Biochemist: The target is a Sel1 repeat family protein from Planktomarina: MKQLMTLCVLALFGSSVSAQSYETAQDAFDARAWEAAAKLARAEAIKGNANSQGLLGQLYHFGQGGLPKSSELAVIWYSVSMANGNTAIEGLYNGAAFVFNEEELKGIEAKATTCLSSQYEKCD

The starting antibody Fv, numbered sequentially along each chain, is: VH: EVQLVESGGGLVQPGRSLRLSCTASGFTFEKYAMSWVRQAPGKGLEWVAEIYPKFNSYHTEYAESVKGRFTISRDDSKSIVYLQMNSLRTEDTALYYCTRSTYYGSTSSHPYGQGMDVWGKGTTVTVSS VL: DIQMTQSPSSVSASVGDRVTITCRASQSIKKALNWYQQKPGKAPKLLIYASSKLQSGVPSRFSGSGSGTDFTLTISSLQPEDFASYFCQQLFETPWTFGGGTKVEME

In silico complex, binder last:
């Protein structure tokens, strides 16, 4: 409800670029508003939101919302998301990780560990 | 028993439309990406389109040769994948296979899928004047 | 798009022969390479996934190797049921392109 009311108000005062606003990354993602989803998912992910870390992983996995298509960044964010309790995305992790050999995957997992220990400041 | 059964093929004139259906059974359909792959007579295999599960908002991808003309969709409640084919060309003449692609569910109770491990027998599309 | 170049296009062989089929990708696809067998009038059957992993129910005479751009399918001792066409497919990025195929036929 709030999202629809916000959209109507913005449309009255501005250009069409005052598009529909979303409260959460999940709402934007479900609506296929990829750029809004990427912005919200990043903001929520760096605060430790496990679900949003998984969404950010998906956006990298499929190159959505202006993000580059990257299996490496997908694996990093999926690993971080699972470490924070989001085990539902194990299938997504496997779908991104299978292209890497064991040595590559160990290196990527080390980056995920650094992402976690840096409180999400060093995730690339 | 895991099965994929395609239907909806036929003979049509260039510029017309067809809708293919693929009915799935015997597996957790909603956890798999699903694809269409085609094979022209005497030719190799060409991937056409893929649709991902609901958790990826049913993300779709297309071969360049069919972008803007073909639409893949799915109905998880009926375990059906569709391929809407518009503006058909003679080059679209092929046997169209439905395939089960990557598994995105839990691996604790199911091995994850790695490409196209189940194929239907296909449905023939012939585009000719 | 990632092009998959498969060779040879055909090979004549006898039962018991060792058969080797190769695929080359136009760029690194790491290990994201599958092998399929297709008999006349039938759908393809998955043999090998992730370059070297044998699909359940596939005989151990089939093996795959390679990473990056160069990949090989080997049949160590050809059996009568192995006369078929073989296709590689990359699963690194869409479109999921296939190689042109290799027909293995009786000498």
């Amino acid at each position: 409800m709030k999202q629809l009311m916000t959209l109507c108000v913005l449309a009255l005062f501005g250009s069409s670029v005052s598009a529909q606003s979303y409260e959460t990354a999940q709402d934007a993602f479900d609506a296929r508003a990829w750029e809004a989803a990427a912005k919200l998912a990043r903001a929520e992910a760096i605060k430790g939101n496990a679900n949003s870390q998984g969404l950010l992983g998906q956006l990298y996995h499929f190159g959505q919302g202006g993000l580059p298509k990257s299996s490496e960044l997908a694996v990093i964010w999926y690993s971080v998301s699972m470490a924070n309790g989001n085990t539902a995305i194990e299938g997504l992790y496997n779908g991104a990780a299978f292209v890497f050999n064991e040595e590559e995957l160990k290196g990527i997992e080390a980056k995920a560990t650094t992402c976690l220990s840096s409180q999400y400041e060093k995730c690339d | 028993e895991v099965q994929l059964v395609e239907s909806g093929g036929g003979l049509v004139q260039p510029g017309r439309s067809l809708r293919l259906s693929c009915t799935a059974s015997g597996f957790t359909f909603e956890k798999y990406a699903m694809s269409w792959v085609r094979q022209a007579p005497g030719k190799g295999l060409e991937w056409v389109a893929e649709i991902y599960p609901k958790f990826n908002s049913y993300h779709t991808e297309y071969a360049e040769s069919v972008k803007g003309r073909f639409t893949i969709s799915r109905d998880d409640s009926k375990s059906i994948v569709y391929l809407q084919m518009n503006s058909l060309r003679t080059e679209d003449t092929a046997l169209y296979y439905c395939t089960r692609s990557t598994y995105y569910g839990s691996t604790s109770s199911h091995p994850y899928g790695q490409g196209m491990d189940v194929w239907g027998k296909g449905t023939t599309v012939t585009v000719s004047s | 798009d990632i092009q998959m170049t498969q060779s040879p296009s055909s090979v004549s062989a006898s039962v018991g022969d060792r058969v080797t089929i190769t695929c080359r990708a136009s760029q690194s696809i790491k290990k994201a390479l599958n092998w399929y067998q297709q008999k006349p009038g039938k759908a393809p059957k998955l043999l090998i996934y992730a370059s070297s992993k044998l699909q359940s129910g596939v005989p151990s005479r089939f093996s795959g190797s390679g990473s990056g751009t160069d990949f090989t399918l080997t049949i160590s001792s050809l059996q009568p049921e192995d006369f078929a066409s073989y296709f590689c497919q990359q699963l690194f990025e869409t479109p999921w392109t296939f190689g042109g195929g290799t027909k293995v036929e009786m000498e």

Structural biologist: All the structures and changes in binding we discuss are predicted, not measured.

Biochemist: Does H:Ser57Tyr, in the heavy chain, leave the target bound more firmly than the starting design does?

Structural biologist: No, far less firmly, by prediction. In CDR-H2, H:Ser57 hydrogen-bonds to the backbone of target Phe29, while its own backbone bonds to target Arg32. The tyrosine variant cannot be placed reliably, so crowding by the ring is only a guess.

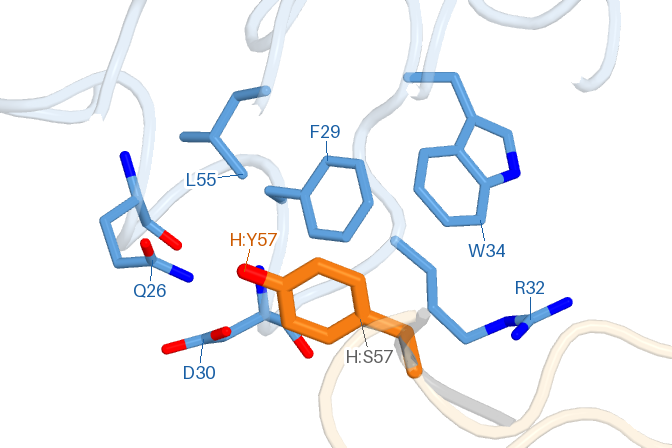
H:Ser57Tyr overlaid on the earlier pose, with the old side chain gray, the new one orange, and target residues including Phe29, Arg32 and Trp34 blue. Dashes in these pictures mark polar contacts in a single prediction; only those that persist from model to model count as bonds in the text.

Biochemist: Does H:Ser57Ala leave affinity intact?

Structural biologist: Predicted affinity actually increases. Alanine keeps the backbone bond to target Arg32 and rests against target Phe29, suggesting that a methyl group suits this aromatic neighbour better than a hydroxyl does. This becomes the working design.

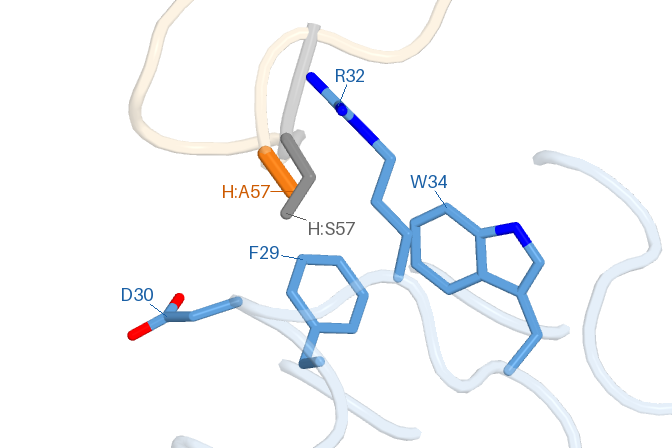
H:Ser57Ala beside target Phe29, Asp30, Arg32 and Trp34.

Biochemist: Would you expect H:Asn56Ser to help engage the target?

Structural biologist: Yes, it should help. H:Asn56 lies against target Phe62, whereas serine hydrogen-bonds to target Gln58. The backbone of H:Phe55 also gains a bond to that glutamine, although light-chain L:Lys31 loses contact with target Asn101. The shorter side chain may let the loop settle into better bonding geometry. Serine is carried forward.

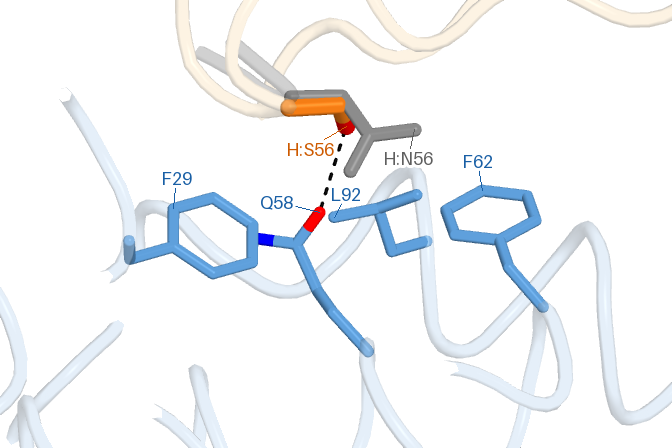
H:Asn56Ser among target Phe29, Gln58, Phe62 and Leu92.

Biochemist: With H:Ser56His + H:His110Ile, is binding tightened or loosened?

Structural biologist: Loosened, in the prediction. H:His56 still bonds to target Gln58, adds a bond to target Gln64 and touches target Phe29 and Phe62, but H:His59 loses its contact with that Phe62. Neither residue at H:110 touches the target consistently. The larger ring may displace a useful neighbour, though either substitution could be responsible. Neither is kept.

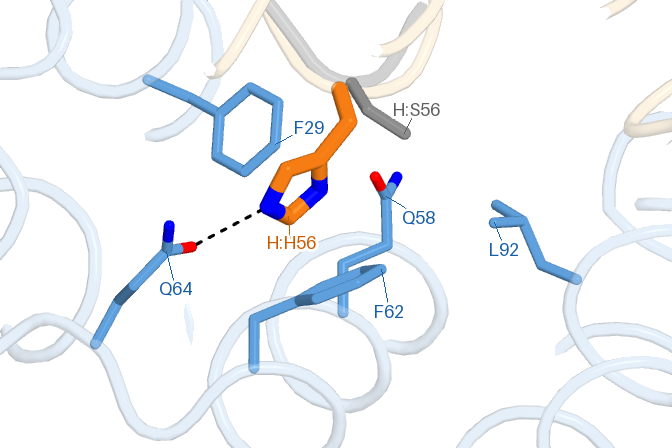
H:Ser56His with target Phe29, Gln58, Phe62 and Gln64.

Biochemist: What is the impact of H:Ala57Gly + H:Ser108Gly on binding strength?

Structural biologist: Computed binding strength decreases sharply. Glycine removes the methyl group facing target Phe29, while H:Ser108 in CDR-H3 only grazes target Glu90 to begin with. Two glycines might also make the loops too flexible, but there is no dependable structure to explain the loss. The working design stands.

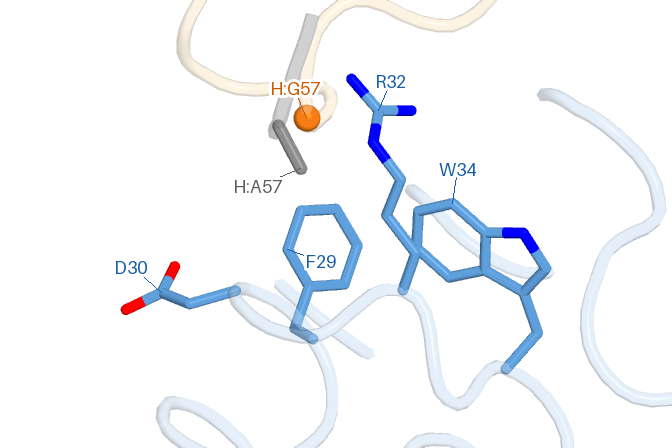
H:Ala57Gly near target Phe29, Arg32 and Trp34.

Biochemist: I'm curious whether H:Tyr104Phe holds the target more firmly than the working design.

Structural biologist: No, about as firmly, as modelled. Both rings sit against target Gly91 and Leu92 on a helix, so the hydroxyl appears dispensable. Tyrosine stays.

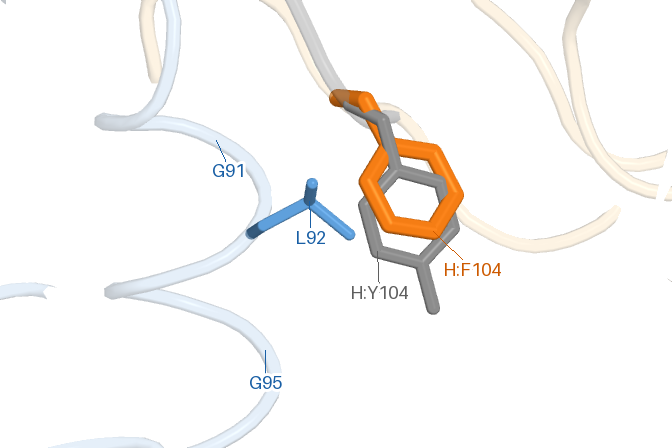
H:Tyr104Phe beside target Gly91, Leu92 and Gly95.

Biochemist: Is affinity preserved with H:His59Arg + L:Ala50Tyr?

Structural biologist: No, predicted affinity drops steeply. Arginine retains the histidine's contact with target Phe62 but loses its hydrogen bond to target Gln64. In CDR-L2, alanine only brushes target Phe98, while tyrosine presses against it and bonds to its backbone. The lost bond or the added bulk may outweigh that gain, but the two substitutions cannot be judged separately. Both are dropped.

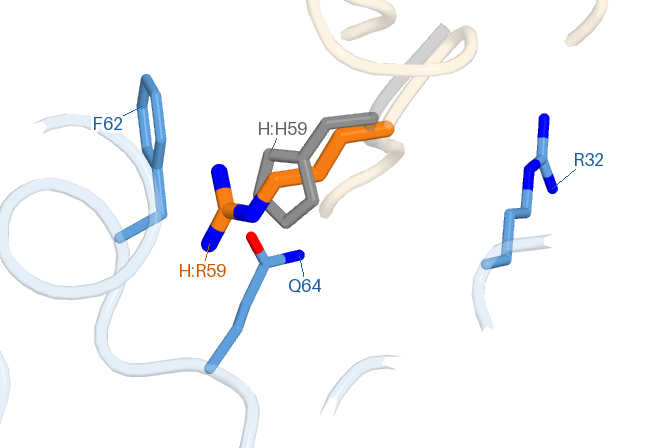
H:His59Arg with target Arg32, Phe62 and Gln64.

Biochemist: Should L:Lys30Glu help the binder engage?

Structural biologist: No, it is expected to hinder engagement greatly. This CDR-L1 lysine lies along target Val99 and Phe100 and forms a salt bridge with target Glu104. Glutamate makes no lasting contact, plausibly because the two negative charges repel. Even the bonds from H:Phe55 and H:Ser56 to target Gln58 disappear, suggesting a wider shift. Lysine stays.

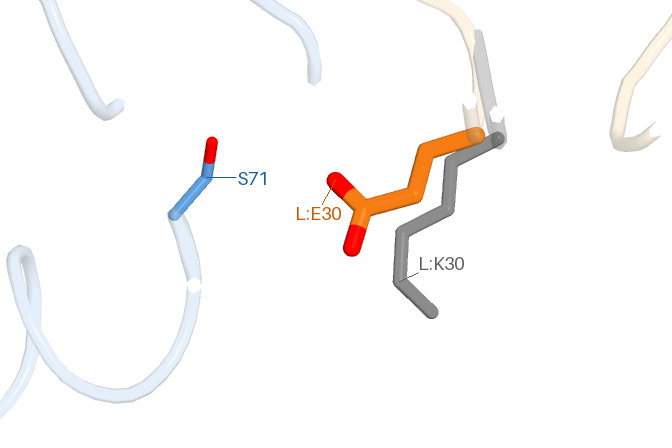
L:Lys30Glu with target Ser71, the old binder overlaid on the new pose.

Biochemist: Does H:Tyr104Trp tighten or loosen binding?

Structural biologist: Seemingly neither, going by the prediction. Tryptophan keeps the contact with target Leu92 but gives up the one with target Gly91. The position apparently accepts aromatic rings of different sizes, and the working design retains tyrosine.

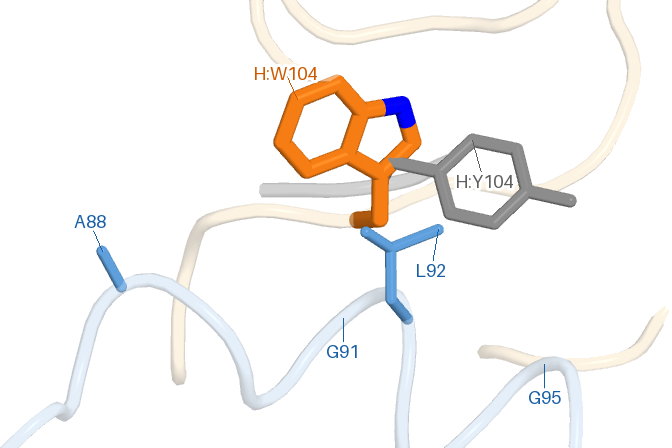
H:Tyr104Trp near target Ala88, Gly91, Leu92 and Gly95.

Biochemist: How does H:Tyr52Arg + H:Ser106Leu affect binding strength?

Structural biologist: Modelled binding strength falls a long way. Arginine touches target Phe62, as tyrosine does, but brings a charge to a nonpolar contact. H:Ser106 fits against target Ala88, whereas leucine merely skims target Ala88, Gly91 and Leu92. Meanwhile, H:Tyr104 switches from target Leu92 to Phe62, which H:His59 no longer contacts. Either substitution might cause this rearrangement, and neither is retained.

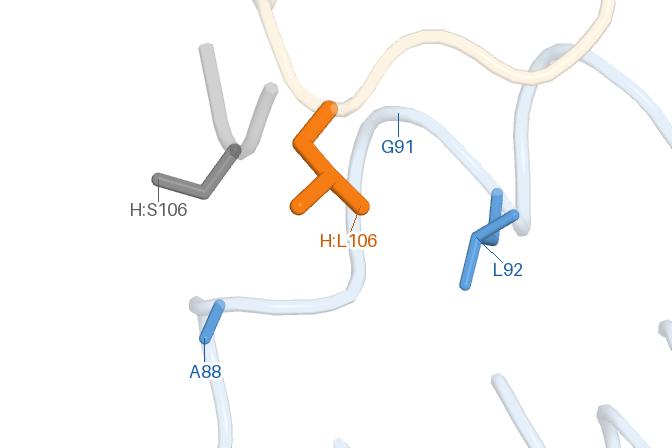
H:Ser106Leu with target Ala88, Gly91 and Leu92, the old binder overlaid on the new pose.

Biochemist: Is the target held more firmly with H:Ser56Leu?

Structural biologist: No, much less firmly, by prediction. Leucine reaches target Gln58, Phe62 and Leu92, but its side chain cannot replace serine's hydrogen bond to the glutamine. Extra nonpolar contact seems a poor trade for a small polar partner here, so serine remains.

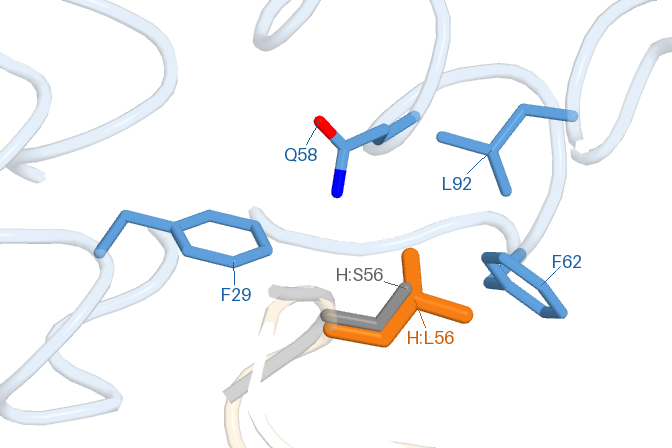
H:Ser56Leu among target Phe29, Gln58, Phe62 and Leu92.

Biochemist: Does H:Gln114Ile + L:Glu93Asp leave affinity unchanged?

Structural biologist: No, computed affinity rises. H:Gln114 scarcely reaches target Gly95, while isoleucine finds a hydrophobic partner in target Phe98. In CDR-L3, L:Glu93 has no stable partner, but the shorter aspartate sits against target Lys69 and forms a salt bridge. L:Lys31 also regains contact with target Asn101. Either substitution or both could supply the benefit, and both join the working design.

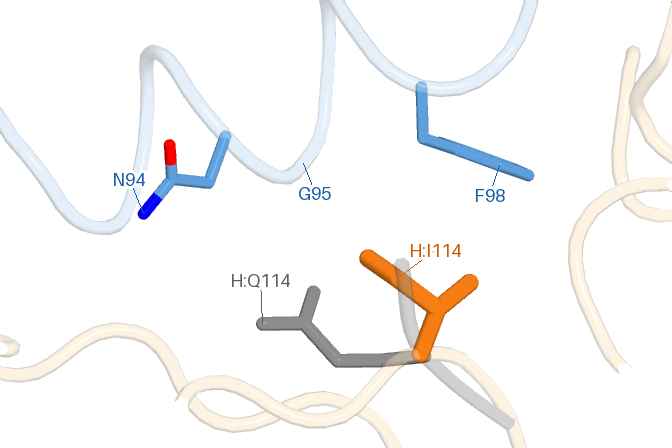
H:Gln114Ile beside target Asn94, Gly95 and Phe98.

Biochemist: Would you expect H:Ser56Asn + H:Ile114Asn to aid engagement?

Structural biologist: No, the pair is predicted to hinder it severely. H:Asn56 keeps the bond to target Gln58 and touches target Phe62, yet H:Phe55 loses its backbone bond to that glutamine. H:Asn114 still meets target Phe98, though a polar amide probably suits the ring less than isoleucine does. L:Phe92 also loses contact with target Val99. The cost cannot be divided between the substitutions, and both are discarded.

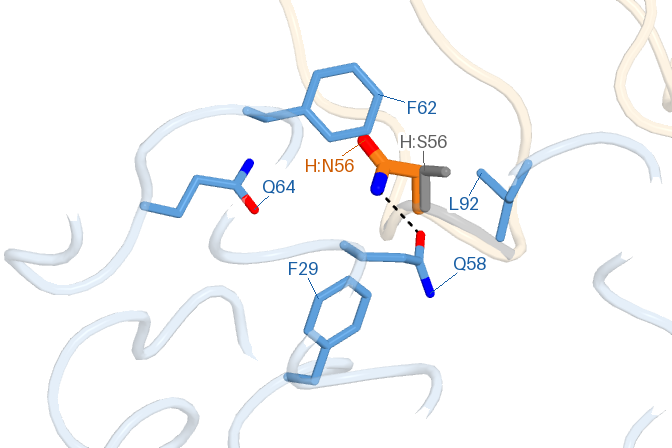
H:Ser56Asn with target Phe29, Gln58, Phe62 and Gln64.

Biochemist: With L:Lys30Arg, is binding tighter or looser?

Structural biologist: Apparently neither, as computed. Arginine reproduces lysine's contacts with target Val99 and Phe100 and its salt bridge to target Glu104. Taken with the glutamate variant, this suggests that a long, positively charged side chain is what matters. Lysine is retained.

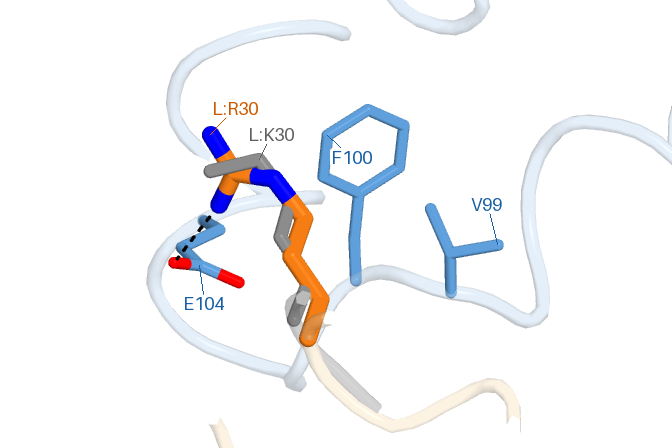
L:Lys30Arg beside target Val99, Phe100 and Glu104.

Biochemist: Which design comes out best overall?

Structural biologist: The one carrying H:Asn56Ser + H:Ser57Ala + H:Gln114Ile + L:Glu93Asp. It is predicted to bind far better than the starting design, with a confidently modelled interface. Its sequence is: VH: EVQLVESGGGLVQPGRSLRLSCTASGFTFEKYAMSWVRQAPGKGLEWVAEIYPKFSAYHTEYAESVKGRFTISRDDSKSIVYLQMNSLRTEDTALYYCTRSTYYGSTSSHPYGIGMDVWGKGTTVTVSS VL: DIQMTQSPSSVSASVGDRVTITCRASQSIKKALNWYQQKPGKAPKLLIYASSKLQSGVPSRFSGSGSGTDFTLTISSLQPEDFASYFCQQLFDTPWTFGGGTKVEME

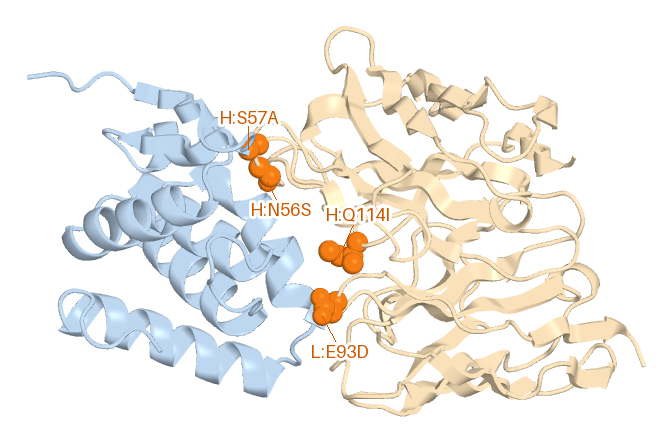
The final complex, with the target pale blue, the binder pale orange and side chains that differ from the start as orange spheres.

Biochemist: So what does this target want from a binder?

Structural biologist: In CDR-H2, the predictions favor small residues: alanine at H:57 against target Phe29 and Trp34, and serine at H:56 bonding to target Gln58. Beside them, H:Tyr52 and H:His59 cover target Phe62, and the histidine bonds to target Gln64.

At H:104, tyrosine, phenylalanine and tryptophan serve about equally against target Leu92. At L:30, either lysine or arginine pairs with target Glu104. Hydrophobic H:Ile114 on target Phe98 and acidic L:Asp93 by target Lys69 are favored together.

The predictions argue against tyrosine at H:57, leucine at H:56 and a negative charge at L:30. Loop glycines at H:57 and H:108, and arginine at H:52 or H:59, also look risky, though that evidence comes only from paired substitutions. Above all, avoid adding bulk that gains contacts at the expense of existing hydrogen bonds or a neighbour's fit.